The target is a transcription regulator TrmB N-terminal domain-containing protein.

Target sequence: MSNPLGELVKALEKLSFKPSDVRIYSLLLERGGMRVSEIARELDLSARFVRDRLKVLLKRGFVRREIVEKGWVGYIYSAEKPEKVLKEFKSSILGEIERIEKMFTD

Starting antibody Fv: VH: QVQLVQSGAEVKKPGASVKVSCKGSGYNFTSLSTHWVRQAPGQRLEWIGEIDLMEDEIKYNQKFKGRVTLTVDISASTAYMELSSLRSEDTAVYYCARLGTTDSLDIWGQGTLVTVSS VL: DVVMTQSPLSLPVTPGEPASISCRSSQSLVADDFYTLLNWYLQKPGQSPQLLIYGASNRDSGVPDRFSGSGSGTDFTLKISRVEAEDVGVYYCMQTFQAPFTFGQGTKVEIK

This is the structural model for those sequences.
Amino acid sequence: MSNPLGELVKALEKLSFKPSDVRIYSLLLERGGMRVSEIARELDLSARFVRDRLKVLLKRGFVRREIVEKGWVGYIYSAEKPEKVLKEFKSSILGEIERIEKMFTD
Amino acid sequence: QVQLVQSGAEVKKPGASVKVSCKGSGYNFTSLSTHWVRQAPGQRLEWIGEIDLMEDEIKYNQKFKGRVTLTVDISASTAYMELSSLRSEDTAVYYCARLGTTDSLDIWGQGTLVTVSS
Amino acid sequence: DVVMTQSPLSLPVTPGEPASISCRSSQSLVADDFYTLLNWYLQKPGQSPQLLIYGASNRDSGVPDRFSGSGSGTDFTLKISRVEAEDVGVYYCMQTFQAPFTFGQGTKVEIK
Repeated sequence: MSNPLGELVKALEKLSFKPSDVRIYSLLLERGGMRVSEIARELDLSARFVRDRLKVLLKRGFVRREIVEKGWVGYIYSAEKPEKVLKEFKSSILGEIERIEKMFTD
Repeated sequence: QVQLVQSGAEVKKPGASVKVSCKGSGYNFTSLSTHWVRQAPGQRLEWIGEIDLMEDEIKYNQKFKGRVTLTVDISASTAYMELSSLRSEDTAVYYCARLGTTDSLDIWGQGTLVTVSS
Repeated sequence: DVVMTQSPLSLPVTPGEPASISCRSSQSLVADDFYTLLNWYLQKPGQSPQLLIYGASNRDSGVPDRFSGSGSGTDFTLKISRVEAEDVGVYYCMQTFQAPFTFGQGTKVEIK
């Protein structure tokens, strides 16, 4: 049996998620709210790439963000609860299944 | 030790092509994009383009589009810049650099002088 | 293309005295997450450019604290509180907000 994280990565890739998306979500779940720069440094990814992936995760309901003003203005990103993420993931899977079924309608 | 090491100086005639290599070490070469910048004698720095394996994207400064080709040999952690149809104004030092986690070109190669003369 | 304009282009200085370099962009360099994509470089004679400041105001590792960056959306300043002989070279501002990435003309700092 492959590890649970590895199976999740495969599933997310199939739904147009990148492996880095899982890394970002997992980091946020473990550490709490983080800035783009902190995420980028921790994962050794460019901040440009992290910003782009966070937009995808935000749009799909996997993360949330808050404005912070503490001598600087910026966003702090946090992971949504796993049960909410699972709900969004199941909804995405069902949507993809229905879309694929329509592609094969004679 | 993060570093970028470039191939040696080149002397070319007008109309020829040149291919400069840039070998990265000390970091995950595929996770951060590689950029090319040139500097003609006494002139400002000029961005040529980037190759970004995470985004699967190559971007060129439109000034050079059609004459420049960027490639990567992943197994060798080496980026290449090929410039064709060389002219005398292409005489410059050519640098590779990586875009770091701060969205800045934080590590630069030592530069490769390309001289185009008849 | 984003145009980057530096002033002055030549800056003779006396060691121990402050220096200030201005950079202006033709559009805002602030990203959606409020990060400012403006960087400063020093190119010492015969060397590759080296990063001094990223994100308009953050010193790169190993850069002396006499260097400081500041600025807002389109107007940026690099300050050297007390110029040393080793600070001689050409200073460039650079934007990574959008391709093509662009540099200022450079400011040549030299000892008078």

All structures and effects described here are computed rather than measured, each outcome resting on a comparison of predicted interfaces.

The first variant changes H:Asp103 to Glu in CDR-H3 and L:Phe34 to Ser in CDR-L1, and predicted binding is weaker. (H: and L: mark the antibody's heavy and light chains, each numbered sequentially; target residues carry no prefix.) In the parent sequence, meaning the best design so far, H:Asp103 hydrogen-bonds to the backbone of Ala47 and Arg48 and forms a salt bridge with Arg51, while L:Phe34 rests on the Val73–Tyr75 strand. The variant cannot be placed reliably, so the two effects remain unresolved.

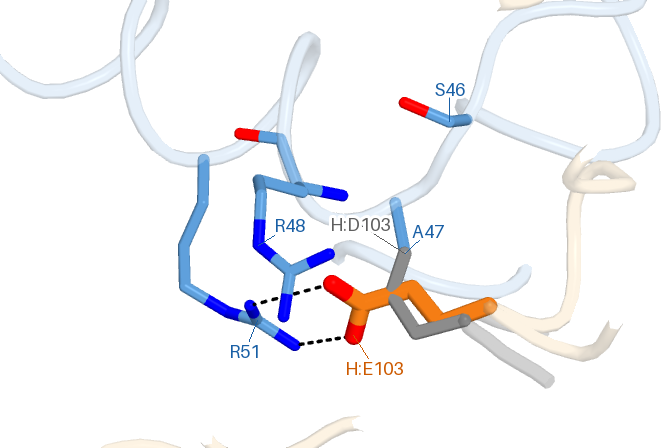
H:Asp103 to Glu beside Ala47, Arg48 and Arg51, with the old side chain gray, the new one orange and target residues blue. Only one of the repeated predictions is pictured each time, with dashes for its possible hydrogen bonds; the discussion ignores those that don't recur across predictions.

With H:Gly100 to Thr in CDR-H3 and L:Ala31 to His in CDR-L1, the modelled interface deteriorates sharply. The original residues only graze Ser46 and Arg51, respectively. Larger side chains may lack room here, but no trustworthy pose emerges to confirm this.

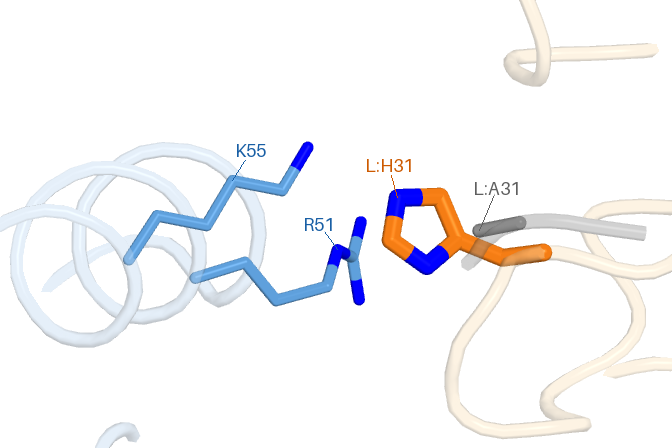
L:Ala31 to His, shown with Arg51 and Lys55.

Mutating H:Leu32 to Phe in CDR-H1 and L:Phe101 to Asp in CDR-L3 is predicted to impair binding. The leucine lies against Leu45 and Ser46 in a target loop, and L:Phe101 brushes Arg48. The variant's binding geometry is uncertain, leaving no new contacts to explain the loss.

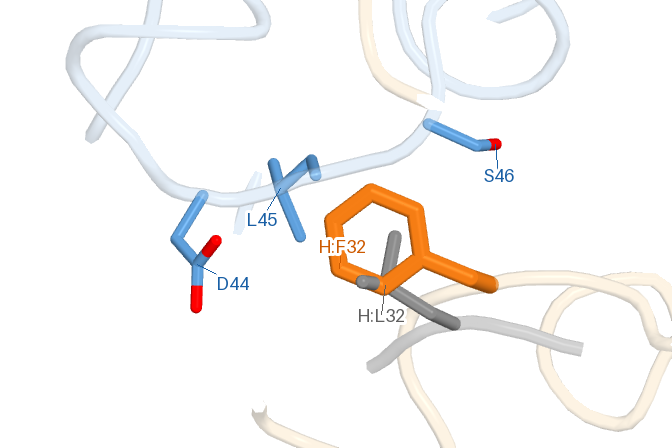
H:Leu32 to Phe near Asp44, Leu45 and Ser46.

Combining H:Glu55 to Ala in CDR-H2 with L:Phe34 to Gly leaves predicted binding about the same. Alanine keeps the packing against Phe49 and removes a negative charge near the target's Asp52. Glycine gives up most of the strand contact, but L:Asp33 gains a backbone hydrogen bond with Tyr75 and reaches Val36, and L:Ala31 settles against Arg51. CDR-H3 meanwhile loses its hydrogen bonds to Ala47. Gains and losses plausibly cancel, and the parent sequence is retained.

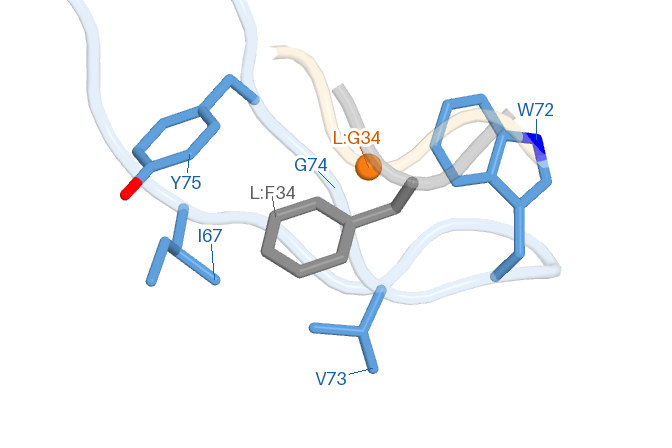
L:Phe34 to Gly alongside Trp72, Val73, Gly74 and Tyr75.

With H:Ser31 to Asn in CDR-H1 and L:Thr96 to Ser in CDR-L3, predicted binding is stronger. Asparagine preserves the hydrogen bond to the Asp44 backbone, and its longer side chain adds packing against Leu45. Neither residue at L:96 contacts the target consistently, which points toward the heavy-chain mutation, although this variant does not separate them. Both enter the parent sequence.

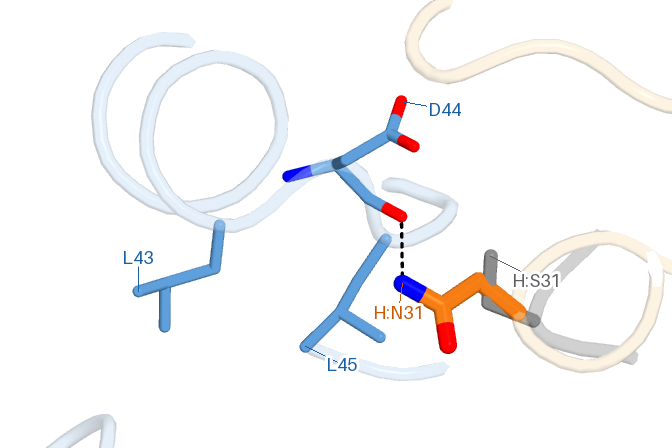
H:Ser31 to Asn next to Leu43, Asp44 and Leu45.

Changing H:Asp103 to Tyr and, in CDR-L1, L:Asp32 to Met is predicted to impair binding severely. The aspartates form salt bridges with Arg51 and Lys55, respectively, on a basic target helix. No dependable pose is obtained, but uncharged replacements cannot keep those bridges, and lost charge complementarity is a likely cause.

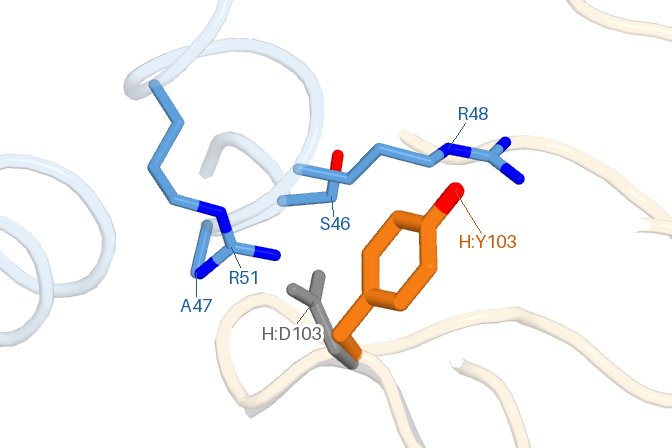
H:Asp103 to Tyr, with the variant laid onto the earlier design's pose, beside Ala47, Arg48 and Arg51.

The single mutation L:Ala99 to Thr in CDR-L3 leaves the modelled interface essentially as good as before. Neither side chain engages the target steadily. A close approach between the positive charges of H:Lys59 and Arg48 disappears without evident benefit, and the mutation is not adopted.

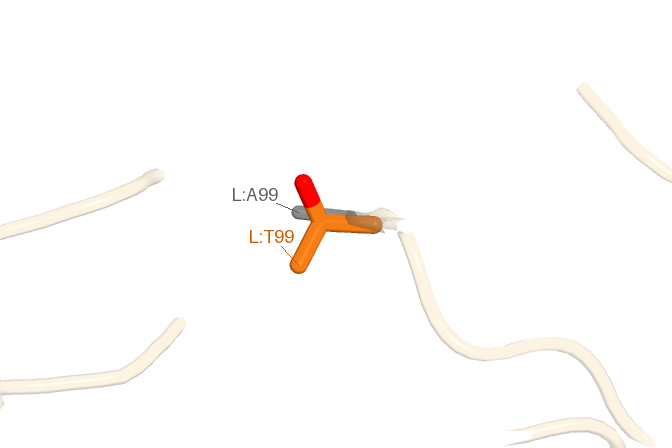
L:Ala99 to Thr, with no target residue close enough to be drawn.

Mutating H:Leu32 to His is predicted to improve binding. Where leucine leaned on Leu45 and Ser46, histidine both lies against Asp44 and hydrogen-bonds to it. A ring that can donate a hydrogen bond appears to suit this acidic loop residue better than a hydrocarbon does. H:His32 is carried forward.

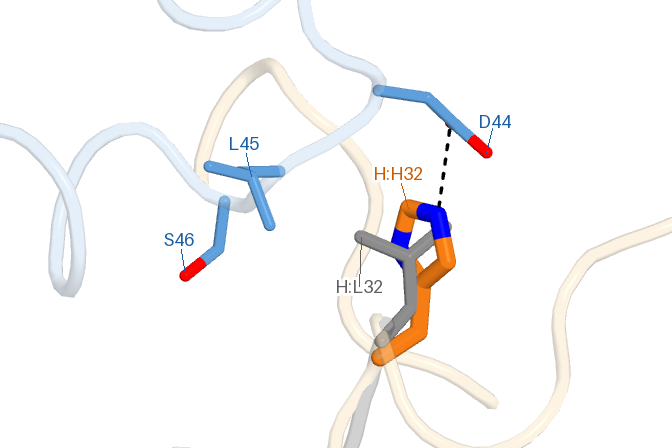
H:Leu32 to His, shown with Asp44, Leu45 and Ser46.

On changing H:Thr101 to His in CDR-H3, the modelled interface deteriorates. Threonine nestles among Ala40, Arg41, Asp44 and Leu45 while its backbone bonds to that of Ala47. Histidine keeps Ala40 and Arg41 and hydrogen-bonds to Asp44, but packs less widely. The backbone bond to Ala47 shifts to H:Gly100, and H:Asp103 loses its own bond to that residue. The larger ring probably displaces the loop, at a cost that new hydrogen bonding does not repay.

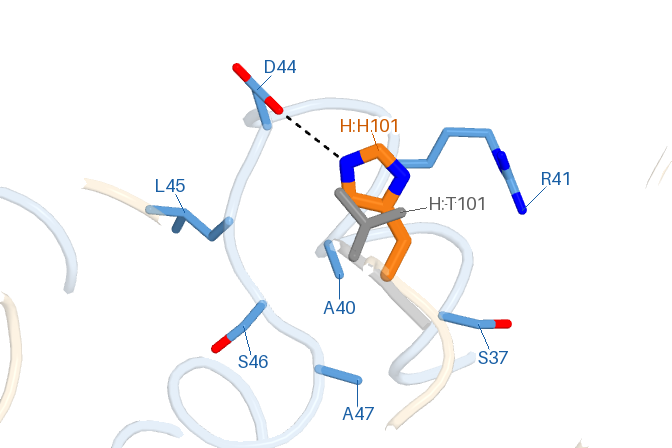
H:Thr101 to His among Ala40, Arg41, Asp44, Leu45 and Ala47.

For L:Phe34 to Ser with L:Phe101 to Ala, predicted binding is much weaker. Serine only skims the strand that the aromatic ring covered, and alanine loses the light contact with Arg48. Hydrogen bonds from H:Met54 to Lys18 and from H:Asp103 to Ala47 also vanish. Since glycine at L:34 was tolerated in another pairing, loss of that ring may not be the whole explanation; L:Phe101 could help support the binding loops.

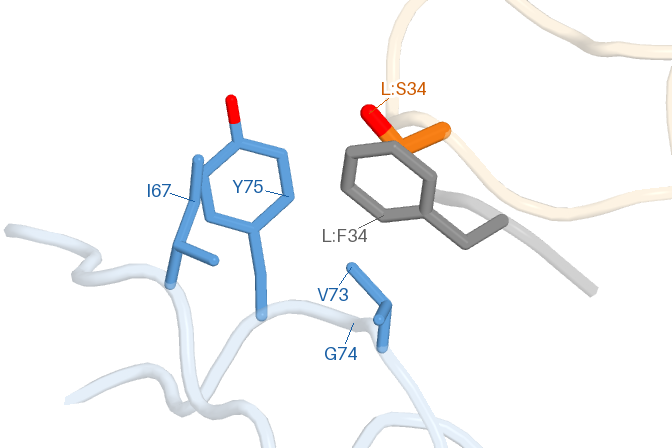
L:Phe34 to Ser beside Val73, Gly74 and Tyr75.

Introducing H:Met54 to Trp in CDR-H2 and H:Leu99 to Trp in CDR-H3 is predicted to impair binding greatly. H:Trp54 keeps Phe49 and reaches Ser20, but lacks the backbone hydrogen bond to Lys18. H:Trp99 presses against Arg48, which leucine scarcely met, and the salt bridge between H:Asp52 and Arg48 is lost. The added bulk may disturb the polar network around this arginine.

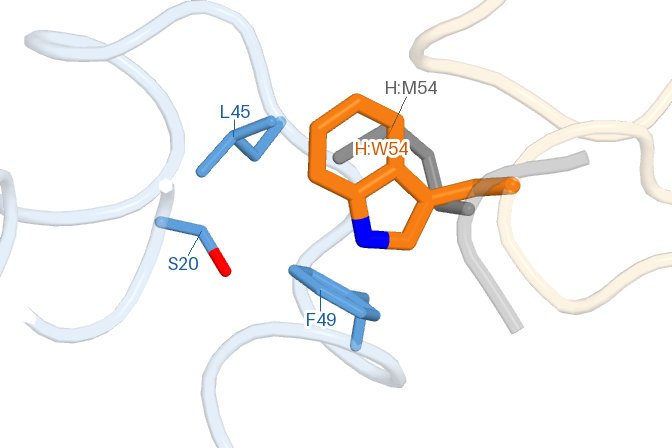
H:Met54 to Trp near Ser20, Leu45 and Phe49.

With H:Met54 to Phe alone, predicted binding is weaker. The ring contacts Ser20, Leu45 and Phe49, yet the backbone bond to Lys18 is again missing. Flexible methionine seems to fit this patch better than a rigid aromatic group, even one that touches more of it.

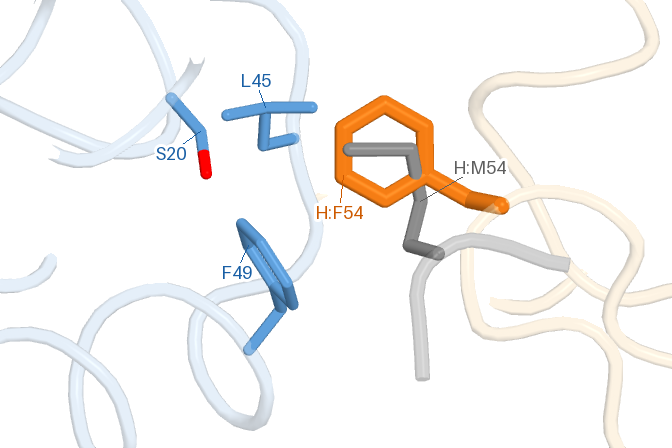
H:Met54 to Phe, shown with Ser20, Leu45 and Phe49.

When L:Leu37 to Val in CDR-L1 accompanies L:Ala99 to Thr, the modelled interface improves. Neither residue at L:37 has a stable target contact, and L:Thr99 only grazes Arg48. New packing appears elsewhere: H:Met54 with Leu45, L:Asp32 with Lys55, and L:Asp33 with Val36. Threonine alone was neutral in an earlier parent sequence, so valine, or the pair together, may act indirectly by adjusting how the loops sit. Both mutations are kept.

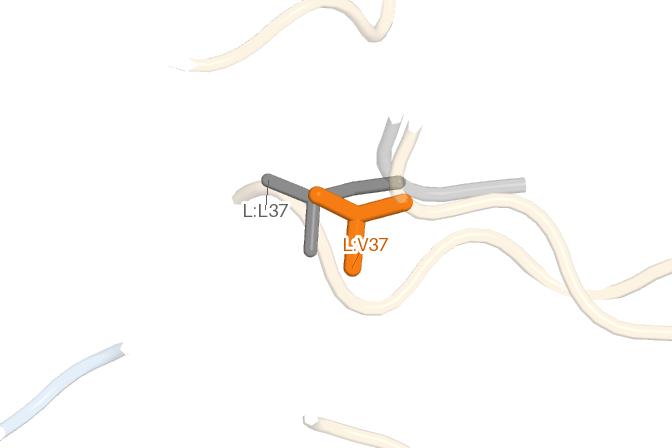
L:Leu37 to Val, with no target residue near enough to appear.

Reverting H:Asn31 to Ser makes predicted binding weaker. Asparagine bonds to the Asp44 backbone and lies against Leu45, whereas serine now hardly reaches either, and H:Met54 also loses contact with Leu45. This isolates a contribution from H:Asn31, probably owed to its greater reach.

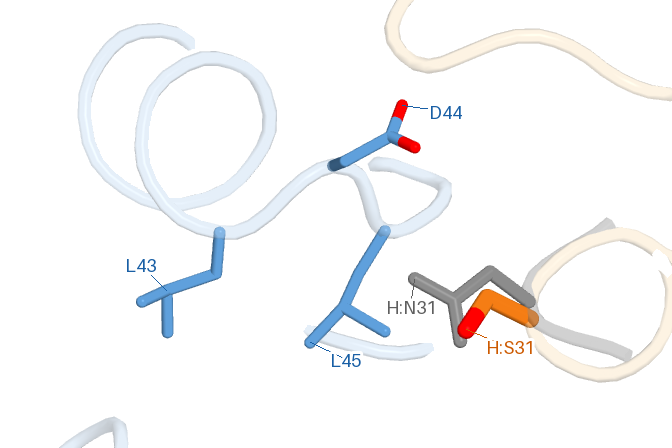
H:Asn31 to Ser next to Leu43, Asp44 and Leu45.

With H:Gly100 to His and H:Thr101 to Asn, the modelled interface deteriorates markedly. Histidine adds nothing to glycine's marginal contact with Ser46. Asparagine keeps Ala40 and the backbone bond to Ala47, but exchanges Arg41, Asp44 and Leu45 for Ser46. H:Asn31, H:His32 and H:Met54 also lose packing on the target loop, suggesting that a change in CDR-H3 shape spreads to its neighbours.

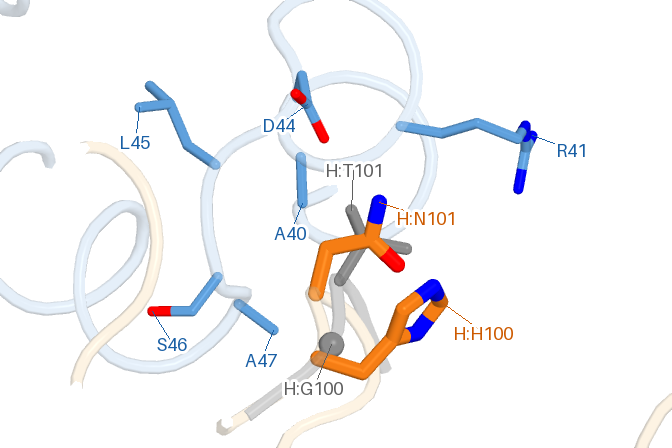
H:Thr101 to Asn and H:Gly100 to His, with Ala40, Arg41 and Asp44 through Ala47.

Pairing H:Asn31 to Ser with H:His32 to Phe is predicted to impair binding substantially. Serine touches Leu45 and forms a backbone bond with Ser46, and phenylalanine covers Asp44 through Ser46, but neither retains its predecessor's hydrogen bond to Asp44. Surrounding contacts rearrange, including a new backbone bond from H:Asn28 to Asp44. These apparently cannot replace the original polar pair.

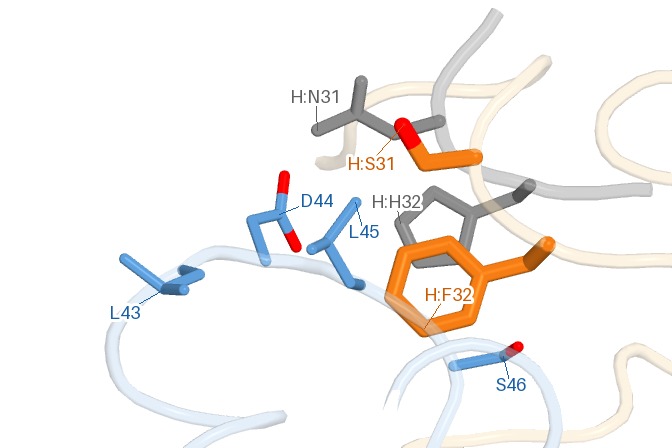
H:Asn31 to Ser and H:His32 to Phe beside Leu43 through Ser46.

For H:Asn28 to Glu in CDR-H1 with H:Asp103 to Glu, predicted binding is far weaker. H:Glu103 keeps the Arg51 salt bridge and the packing against Arg48, but loses contact with Ala47 and the hydrogen bonds to the target backbone. Its extra methylene probably carries the carboxylate past the start of the helix. H:Glu28 stays at the fringe of Asp44, where its negative charge may also be unfavorable.

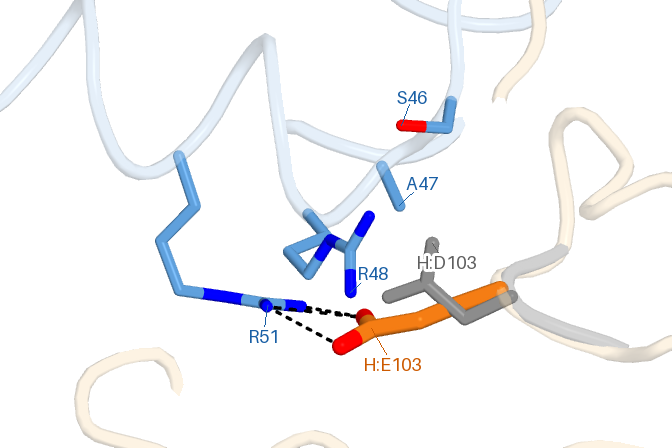
H:Asp103 to Glu, shown with Ser46, Ala47, Arg48 and Arg51.

After mutation of H:Glu50 to Arg in CDR-H2, the modelled interface deteriorates. The salt bridge with Arg48 gives way to two neighbouring positive charges, and H:Ser33 loses its hydrogen bond to the same arginine. Repulsion in place of attraction is the simplest reading.

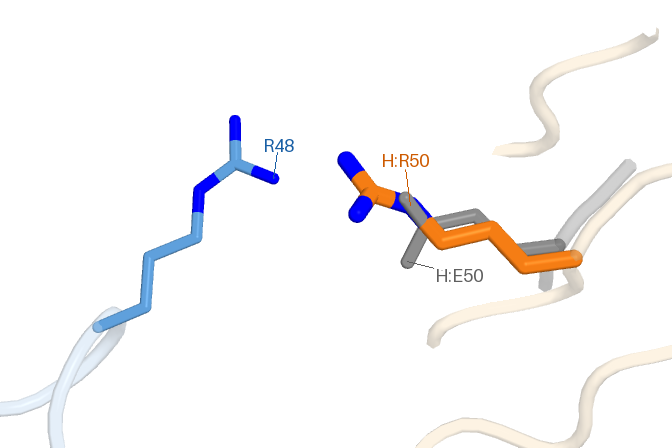
H:Glu50 to Arg beside Arg48.

The best design overall carries H:Ser31 to Asn, H:Leu32 to His, L:Leu37 to Val, L:Thr96 to Ser and L:Ala99 to Thr. Its predicted binding is much stronger than that of the starting antibody, and its interface is modelled with confidence.

Final sequence: VH: QVQLVQSGAEVKKPGASVKVSCKGSGYNFTNHSTHWVRQAPGQRLEWIGEIDLMEDEIKYNQKFKGRVTLTVDISASTAYMELSSLRSEDTAVYYCARLGTTDSLDIWGQGTLVTVSS VL: DVVMTQSPLSLPVTPGEPASISCRSSQSLVADDFYTVLNWYLQKPGQSPQLLIYGASNRDSGVPDRFSGSGSGTDFTLKISRVEAEDVGVYYCMQSFQTPFTFGQGTKVEIK

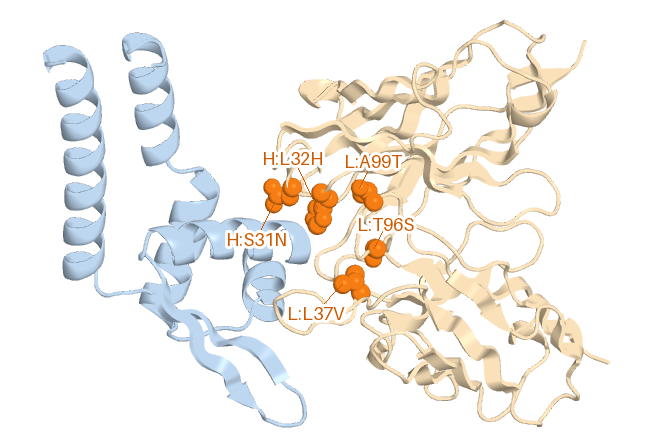
The whole final complex, with the target pale blue, the binder pale orange and side chains that differ from the start as orange spheres.

The predictions favor a binder that meets the target's basic helix with acidic side chains: H:Glu50 and H:Asp52, assisted by H:Ser33, at Arg48; H:Asp103 and L:Asp33 at Arg51; and L:Asp32 at Lys55. At H:103, aspartate's short reach appears to matter alongside its charge. The Asp44–Ser46 loop is best served by residues that both pack and hydrogen-bond, namely H:Asn31 and H:His32, with compact H:Thr101 beside them. Flexible H:Met54 suits Leu45 and Phe49, while L:Phe34 covers the Val73–Tyr75 strand, although one variant manages without it. L:Val37 and L:Thr99 are favored together despite little direct contact.

The predictions argue against reversing or removing the charges that pair with the helix, and against aromatic bulk at H:54 or H:101. Enlarging H:Leu99 or H:Gly100 and replacing L:Phe101 also look unfavorable, though that evidence comes only from paired mutations.